# Nanobody edits against a Silvimonas DUF2185 domain-containing protein

Target sequence: MASSENQNNEQLDAKYSAHCIVSNRVLKDGARVGFLYREAADRDDDSGWCITAGDESQDYMDDVTNVSYVTLSAVLKCDSTIMNLLDSEVGAEYVRVGSSALFVRA

Starting nanobody (VHH): QVQLVESGGGLVQAGGSLRLSCAASGNIDSIYIMGWYRQTPGSQRELVATIVMRSGSNAGNTNYVDSVKGRFTISGDNAKNTVYLQMSSLKPEDTAVYYCNLLLVDRGYMRVSEYWGQGTQVTVSS

Structure prediction before any mutation:
């Protein structure tokens, strides 16, 4: 089991090495992802994904210090429920509904 | 800034049908998701069904929890910002307060605003 987890982490890091914009509510404060959308990438290392808890205030999101630019694998280590959504095309937009892993494509 | 008005609850015998309605009003100018949740005393609200709504177009994709698939149908009238839950083959276990929910997507601020109705009681007698 430990060697499976090490191999899975290495595969996760390799597969999800592109970067995303994520709110620190998710990355640092333990909130689950509630909203994500994919826009056109600005540079080669950018997946185009923007990922938030969804409940952030406007003032919170207006402060650049509340947002981080990290690998998708780093976000998946915080909340793995979005993994199967990350292969979606540019323009995809998802909202978590309820308390489970259900996302609705908006 | 969004208000939800629910109607259609009541008492019905097992095997019967009810139709719930929820009209949304206020500042709704983009994509949003409406849904129905239900709650029994001592439990958390549970998702029942969702539907994607877009102003000025037909209702979009629907989702259902397994316990209601084939028995409940969610539908929408995007022109009236109104959703319906048609409940058929009702069972005593469907007895709950049903709440309308709206999630308003704010793409510019990467966030979602959540609104709830006051709830309507559905009671299914055996």
């Amino acid at each position: 089991m430990a060697s499976s987890e090490n191999q899975n982490n290495e595969q996760l890091d390799a597969k999800y090495s592109a970067h995303c914009i994520v709110s620190n509510r998710v990355l640092k404060d333990g909130a689950r992802v509630g909203f994500l959308y994919r826009e056109a990438a600005d540079r080669d290392d950018d997946s185009g994904w923007c990922i938030t808890a969804g409940d952030e205030s406007q003032d919170y999101m207006d402060d650049v210090t509340n947002v981080s630019y990290v690998t998708l694998s780093a976000v998946l280590k915080c909340d793995s429920t979005i993994m199967n959504l990350l292969d979606s095309e540019v323009g995809a937009e998802y909202v978590r509904v309820g308390s489970s892993a259900l996302f609705v494509r908006a | 800034q969004v208000q939800l008005v629910e109607s259609g609850g009541g008492l019905v015998q097992a095997g019967g049908s009810l139709r719930l309605s929820c009209a949304a009003s206020g500042n709704i100018d983009s994509i949003y998701i409406m849904g129905w949740y239900r709650q029994t005393p001592g439990s958390q609200r549970e998702l029942v069904a969702t539907i994607v709504m877009r102003s000025g177009s037909n209702a979009g994709n629907t989702n259902y929890v397994d316990s209601v698939k084939g028995r409940f149908t969610i539908s929408g009238d995007n022109a009236k910002n109104t959703v319906y839950l048609q409940m058929s083959s009702l069972k005593p276990e469907d007895t709950a307060v049903y709440y309308c929910n709206l999630l308003l997507v704010d793409r510019g601020y990467m966030r979602v605003s959540e609104y709830w109705g006051q709830g309507t009681q559905v009671t299914v007698s055996s």

The site spanned strand residues Phe35, Tyr37, Cys50, Thr52, Glu93, Val95 and Val104, helical Gln58 and Met61, and neighboring loops. The binder's CDR3 supplied most contacts, while CDR1, CDR2 and the framework met the target between Val95 and Ala106. Numbering is sequential along each chain, not an antibody scheme.

All structures were predicted, and every outcome came from comparing modelled interfaces rather than from measurement. Each variant was built on and compared with the incumbent, the best design so far. Edits always refer to the binder.

## Leu103Asp, Val105Trp and Tyr109Leu

Leu103 grazed the target's Val95, Arg96 and Val97, Val105 packed on its Phe35, and Tyr109 packed against and hydrogen-bonded to its Gln58. The bottom line was poorer predicted binding.

The binder took a different pose. Asp103 paired with target Arg43 but sat near the like-charged Asp46, Trp105 met target Ile21 and Cys50, and Leu109 brushed target Tyr37 and Glu39. Tryptophan may have been too bulky for the original arrangement, though no edit was isolated.

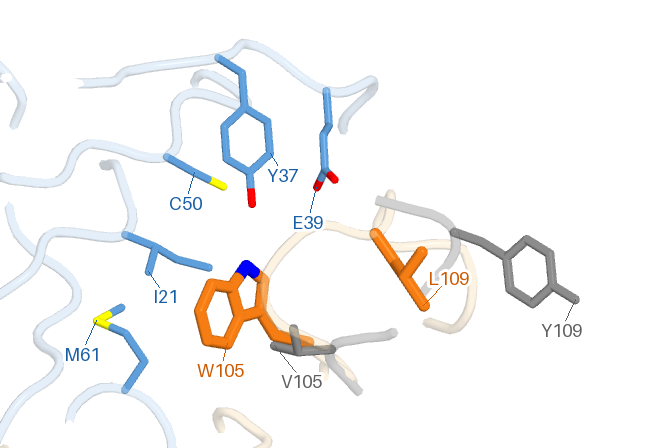
Tyr109Leu and Val105Trp near target Ile21, Tyr37, Glu39 and Cys50, with the old binder laid onto the new pose (old side chains gray, new orange, target residues blue). The close-ups each come from a single predicted structure, whose polar contacts are dashed; some don't hold up in repeat predictions, and the text doesn't count them.

## Val105Lys

Val105 rested on the ring of target Phe35. In summary, this edit was a large predicted setback.

The model could not place the binder confidently. Burying a charged amine against a hydrophobic surface was probably too costly.

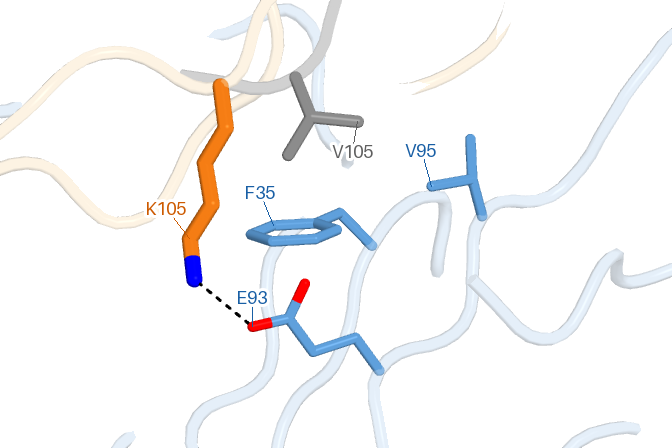
Val105Lys with target Phe35, Glu93 and Val95.

## Leu103Gln and Arg111Lys

Leu103 lay lightly against target Val95 to Val97, and Arg111 skimmed target Phe35, Gly54 and Glu56 to Gln58. With both edits, the complex was predicted to be far less stable.

No reliable pose emerged. A polar group beside the target's valines may have been unfavorable, but the edits could not be separated.

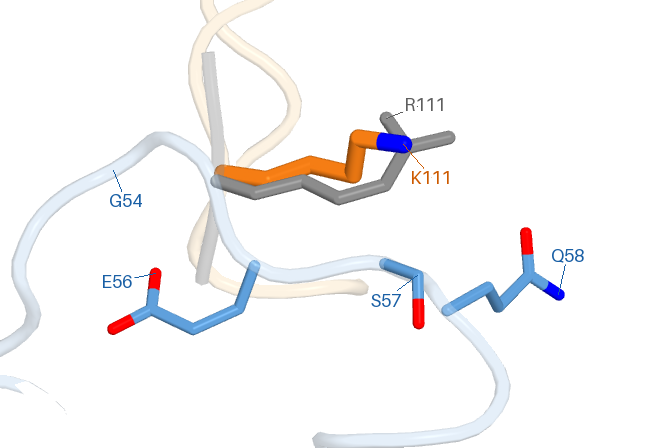
Arg111Lys with target Gly54, Glu56, Ser57 and Gln58.

## Tyr109Asn and Arg111Ile

Tyr109 hydrogen-bonded to target Gln58, while Arg111 made only glancing contacts. Per the model, binding moved upward, and this variant became the incumbent.

Asn109 packed on Gln58 without the hydrogen bond, and Ile111 packed on target Gln58 and Met61. Compact nonpolar packing plausibly outweighed the losses. Binder Arg107 traded its salt bridge with target Glu93 for a backbone hydrogen bond to target Tyr37, and binder Met110 left target Phe35 and Cys50.

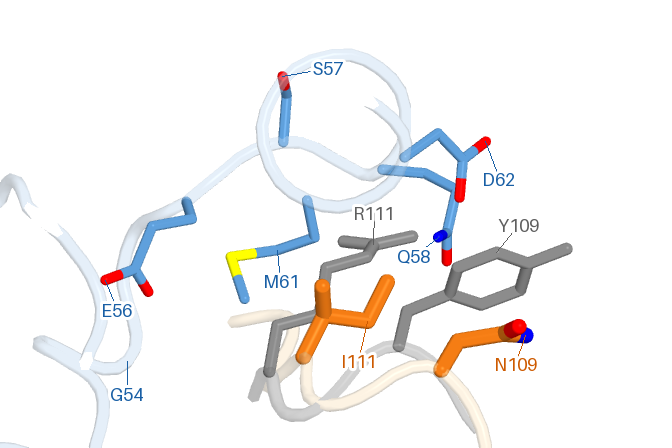
Arg111Ile and Tyr109Asn with target Glu56, Gln58, Met61 and Asp62.

## Ser113Tyr

Ser113, in CDR3, had no steady target contact. This edit strengthened predicted binding and was carried forward.

Tyr113 only brushed target Gln58. However, binder Arg107 regained target Glu93 and Met110 regained target Phe35 and Cys50, both giving up contacts with target Tyr37. The larger ring may have helped indirectly by settling the loop.

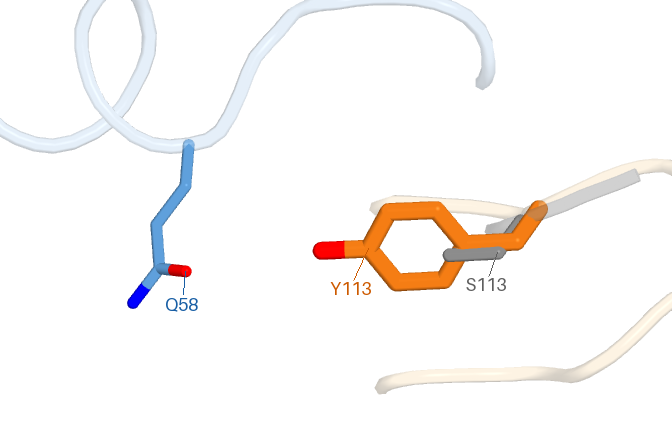
Ser113Tyr with target Gln58.

## Val105Lys and Val112Tyr

Both valines packed on target Phe35. Val112 also touched target Val95 and shared a backbone hydrogen bond with target Gly54. Were the binder to take on both edits, the predicted result would be a large loss of binding.

The pose was again uncertain. Lys105 alone had done the same earlier, so little could be inferred about Tyr112.

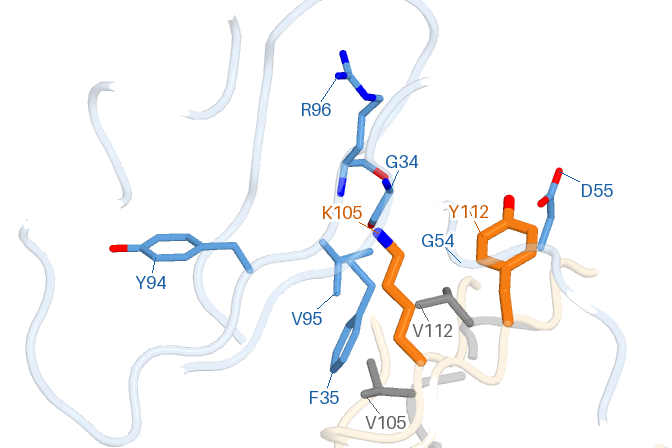
Val112Tyr and Val105Lys near target Phe35, Gly54 and Val95, with the variant laid onto the earlier design's pose.

## Asp29Phe

Asp29, in CDR1, had no lasting contact with the target. The bottom line was weaker predicted binding.

Phe29 found no partner either, leaving the result without a local explanation. In CDR3, Arg107 exchanged target Glu93 for hydrogen bonds to target Tyr37 and Arg38. Met110 gained target Tyr37 but lost Phe35 and its hydrogen bond to Thr52.

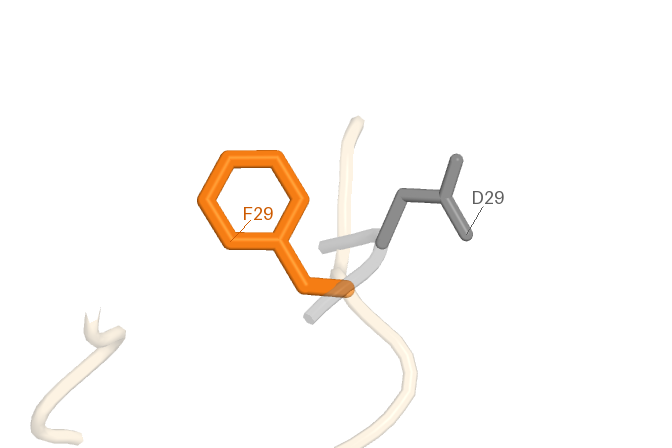
Asp29Phe, with no target residue close enough to be drawn.

## Val52Ala and Asn109Ser

Val52, in CDR2, packed on target Ala106, and Asn109 on target Gln58. In summary, the pair was a major predicted setback.

Ala52 barely reached target Arg105, and Ser109 barely reached target Met61. Shortening both side chains probably removed useful packing at two separate places.

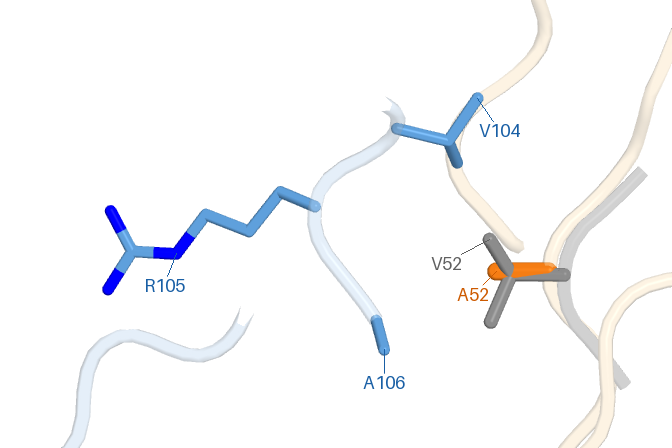
Val52Ala with target Val104, Arg105 and Ala106.

## Asp29Phe, Val105Ile and Asn109Tyr

Asp29 was free of the target, Val105 packed on target Phe35, and Asn109 on target Gln58. With these edits, the complex was predicted to be more stable, and all three were kept.

Ile105 added target Glu93 and Val95 while keeping Phe35, and Tyr109 covered target Gln58 and Asp62. Binder Tyr113 and Arg107 gained hydrogen bonds to target Gln58 and Tyr37, respectively, although Ile111 left target Met61. Phe29 still touched nothing and had been unfavorable alone, so fuller CDR3 packing was the likelier cause.

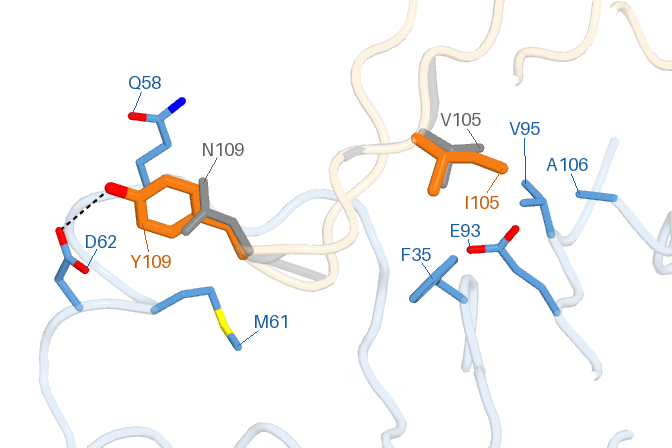
Val105Ile and Asn109Tyr with target Phe35, Gln58, Asp62, Glu93 and Val95.

## Ile31Thr and Arg54Leu

Ile31, in CDR1, grazed target Ala106, and Arg54, in CDR2, hydrogen-bonded to that residue's backbone. Modelled binding moved upward, making this variant the incumbent.

Thr31 kept the light touch, while Leu54 made no steady contact. The contacts did not explain the gain, though they suggested the hydrogen bond was dispensable.

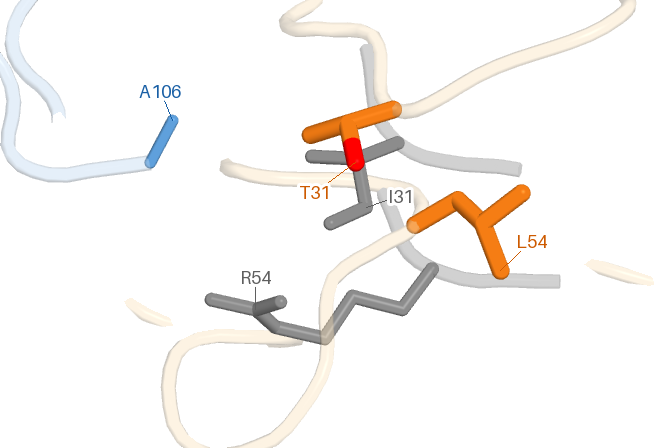
Ile31Thr and Arg54Leu with target Ala106.

## Leu103Ile and Tyr109Arg

Leu103 skimmed target Val95 to Val97, and Tyr109 packed on target Gln58. Together, these edits greatly weakened predicted binding.

Ile103 packed on Val95, and Arg109 both packed on and hydrogen-bonded to Gln58. Despite these and other gains, binder Met110 lost target Phe35, and the backbone hydrogen bonds from Met110 and Val112 to target Thr52 and Gly54 disappeared. Losing the loop's main-chain anchors probably outweighed the new contacts.

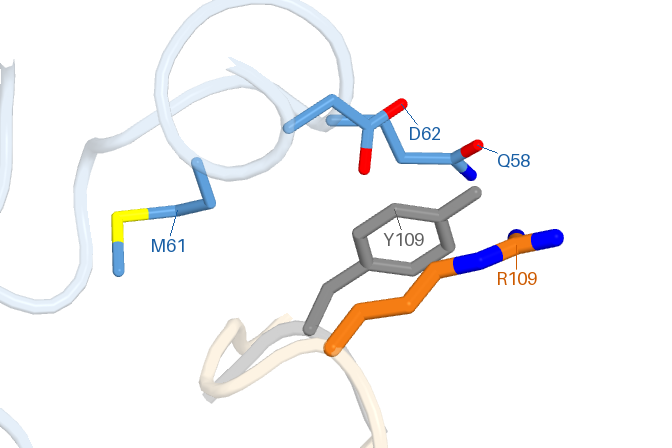
Tyr109Arg with target Gln58, Met61 and Asp62.

## Arg107Leu, Ile111Met and Tyr113His

Arg107 packed on target Tyr37 and formed a salt bridge with Glu93. Ile111 packed on target Glu56, and Tyr113 hydrogen-bonded to target Gln58. Were the binder to adopt all three edits, a loss of binding would be expected.

Leu107 packed on target Phe35, Tyr37 and Glu93, Met111 kept Glu56, and His113 had no steady partner. Binder Ile105 lost Glu93, and Met110 lost Phe35. The added nonpolar contact apparently did not repay the missing polar bonds and packing.

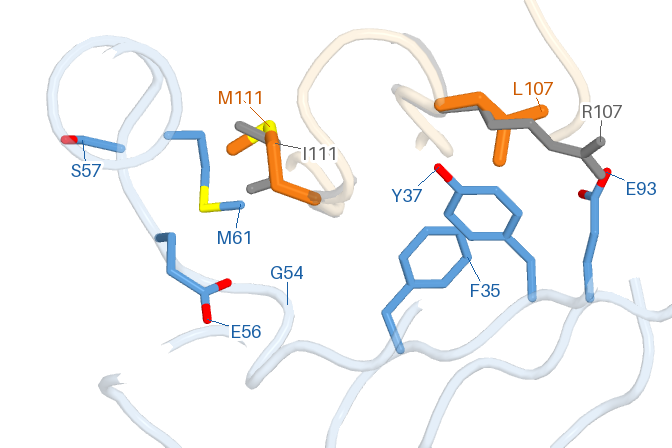
Ile111Met and Arg107Leu with target Phe35, Tyr37, Glu56 and Glu93.

## Val52Leu, Arg107Asp and Ile111Thr

Val52 brushed target Val104 and Arg105, Arg107 paired with target Glu93, and Ile111 lay on target Glu56. The bottom line was much poorer predicted binding.

Leu52 reached target Ala106, and Thr111 packed on target Gly54 and Glu56. Asp107, however, put a negative charge beside Glu93, making repulsion the leading suspect. Binder Ile105 also lost Glu93, and Met110 lost target Met61.

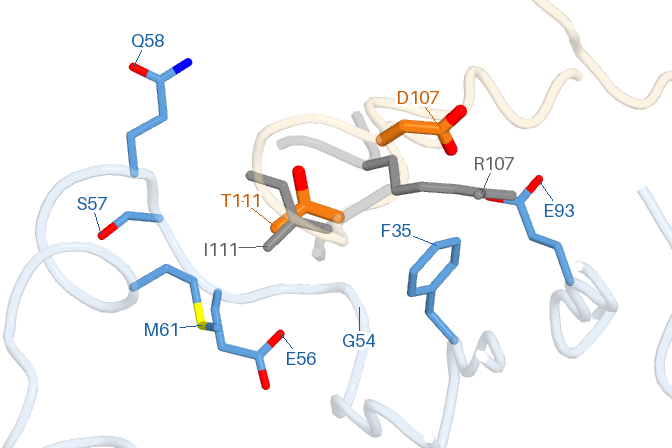
Ile111Thr and Arg107Asp with target Gly54, Glu56 and Glu93.

## Tyr109Met

Tyr109 packed on target Gln58. In summary, this was a roughly neutral change in predicted binding, and the incumbent stayed.

Met109 packed on target Gln58 and Met61, as did binder Ile111. A flexible nonpolar chain seemed to cover this helix about as well as a ring.

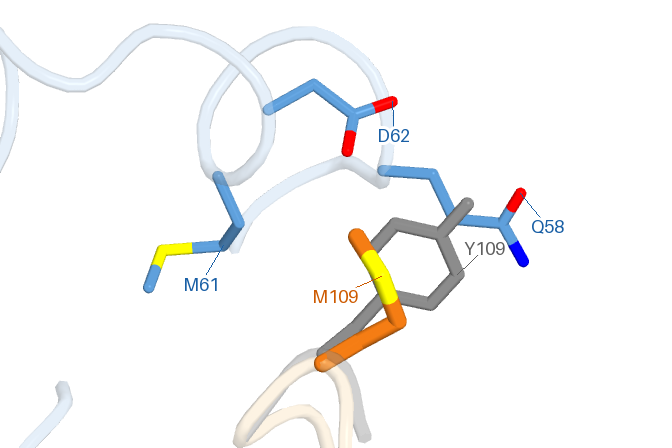
Tyr109Met with target Gln58, Met61 and Asp62.

## Thr50Trp and Asn58Tyr

In CDR2, Thr50 packed on target Val97, while Asn58 had no steady contact. With both edits, the complex was predicted to be less stable.

Trp50 met target Leu102 and Val104 instead, and Tyr58 found no partner. The indole may have fitted less well than threonine, though the contacts gave no clear reason.

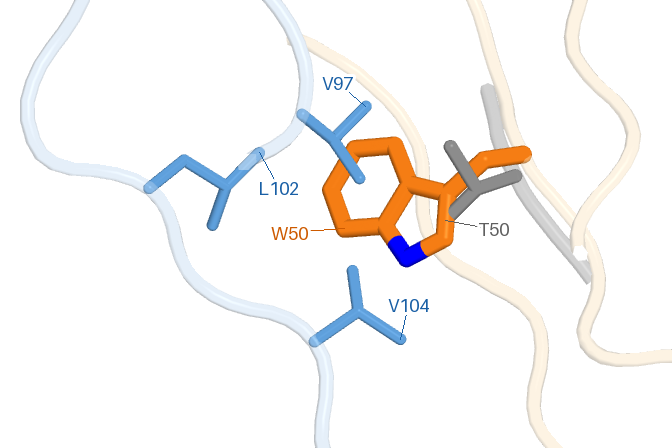
Thr50Trp with target Val97, Leu102 and Val104.

## Asp106Ser and Arg107Lys

Asp106 grazed target Gln58, and Arg107 engaged target Tyr37 and Glu93. Per the model, binding moved downward.

Ser106 had no steady contact. Lys107 packed on Tyr37 and made a backbone hydrogen bond to it, but formed no salt bridge. Binder Met110 shifted from target Phe35 to Ile21. Positive charge alone may not have replaced arginine's reach and flat head group.

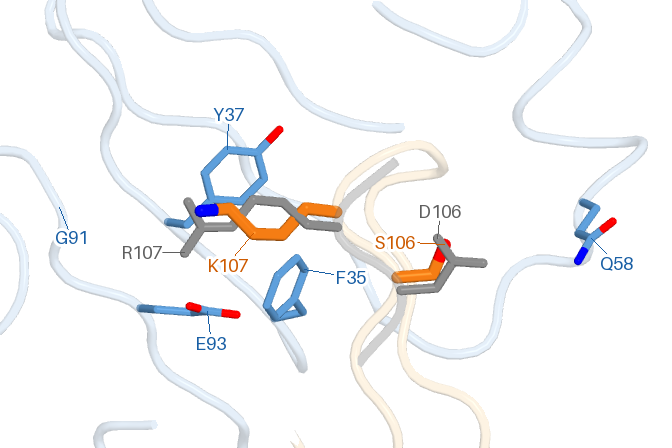
Arg107Lys and Asp106Ser with target Phe35, Tyr37, Gln58 and Glu93.

## The resulting design

The overall best was the incumbent established by Ile31Thr and Arg54Leu, which also carried Asp29Phe, Val105Ile, Arg111Ile and Ser113Tyr, with Tyr109 restored. It had a confidently modelled interface and was predicted to bind far better than the start.

Final sequence: QVQLVESGGGLVQAGGSLRLSCAASGNIFSTYIMGWYRQTPGSQRELVATIVMLSGSNAGNTNYVDSVKGRFTISGDNAKNTVYLQMSSLKPEDTAVYYCNLLLIDRGYMIVYEYWGQGTQVTVSS

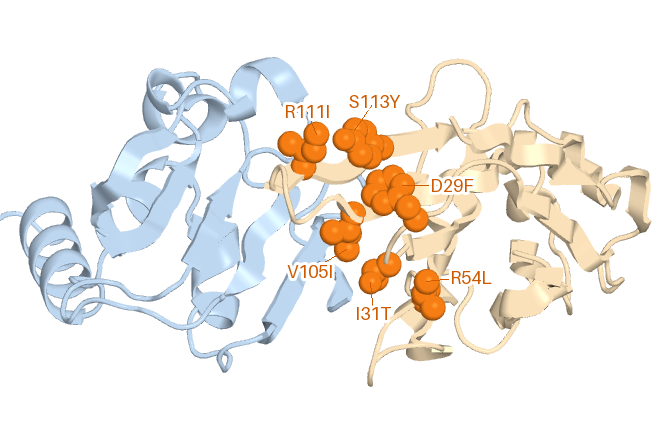
The whole final complex, target pale blue and binder pale orange, with side chains that differ from the start as orange spheres.

## What the target wants from a binder

The predictions favored nonpolar cover for target Phe35 and Val95, supplied by binder Ile105 and Val112. Met110 extended that cover from Phe35 to target Cys50, Thr52 and Met61, and the backbones of Met110 and Val112 bonded to target Thr52 and Gly54. Outside CDR3, binder Ile33 met target Val95 and Val104, Thr50 met target Val97, and framework Tyr37 bonded to target Gly98.

At the polar rim, the predictions favored arginine at binder position 107, against target Tyr37 and Glu93, although one improved variant lacked its salt bridge. Target Gln58 suited a sizeable uncharged side chain at 109, either tyrosine or methionine, and tyrosine at 113. Isoleucine at 111 packed on target Glu56.

The clearest thing to avoid was lysine at 105. Variants with tryptophan at 50 or 105, a replacement for Leu103 or Arg107 (especially aspartate at 107), or shortened side chains at both 52 and 109 also fared worse in the predictions, but always as combinations of edits.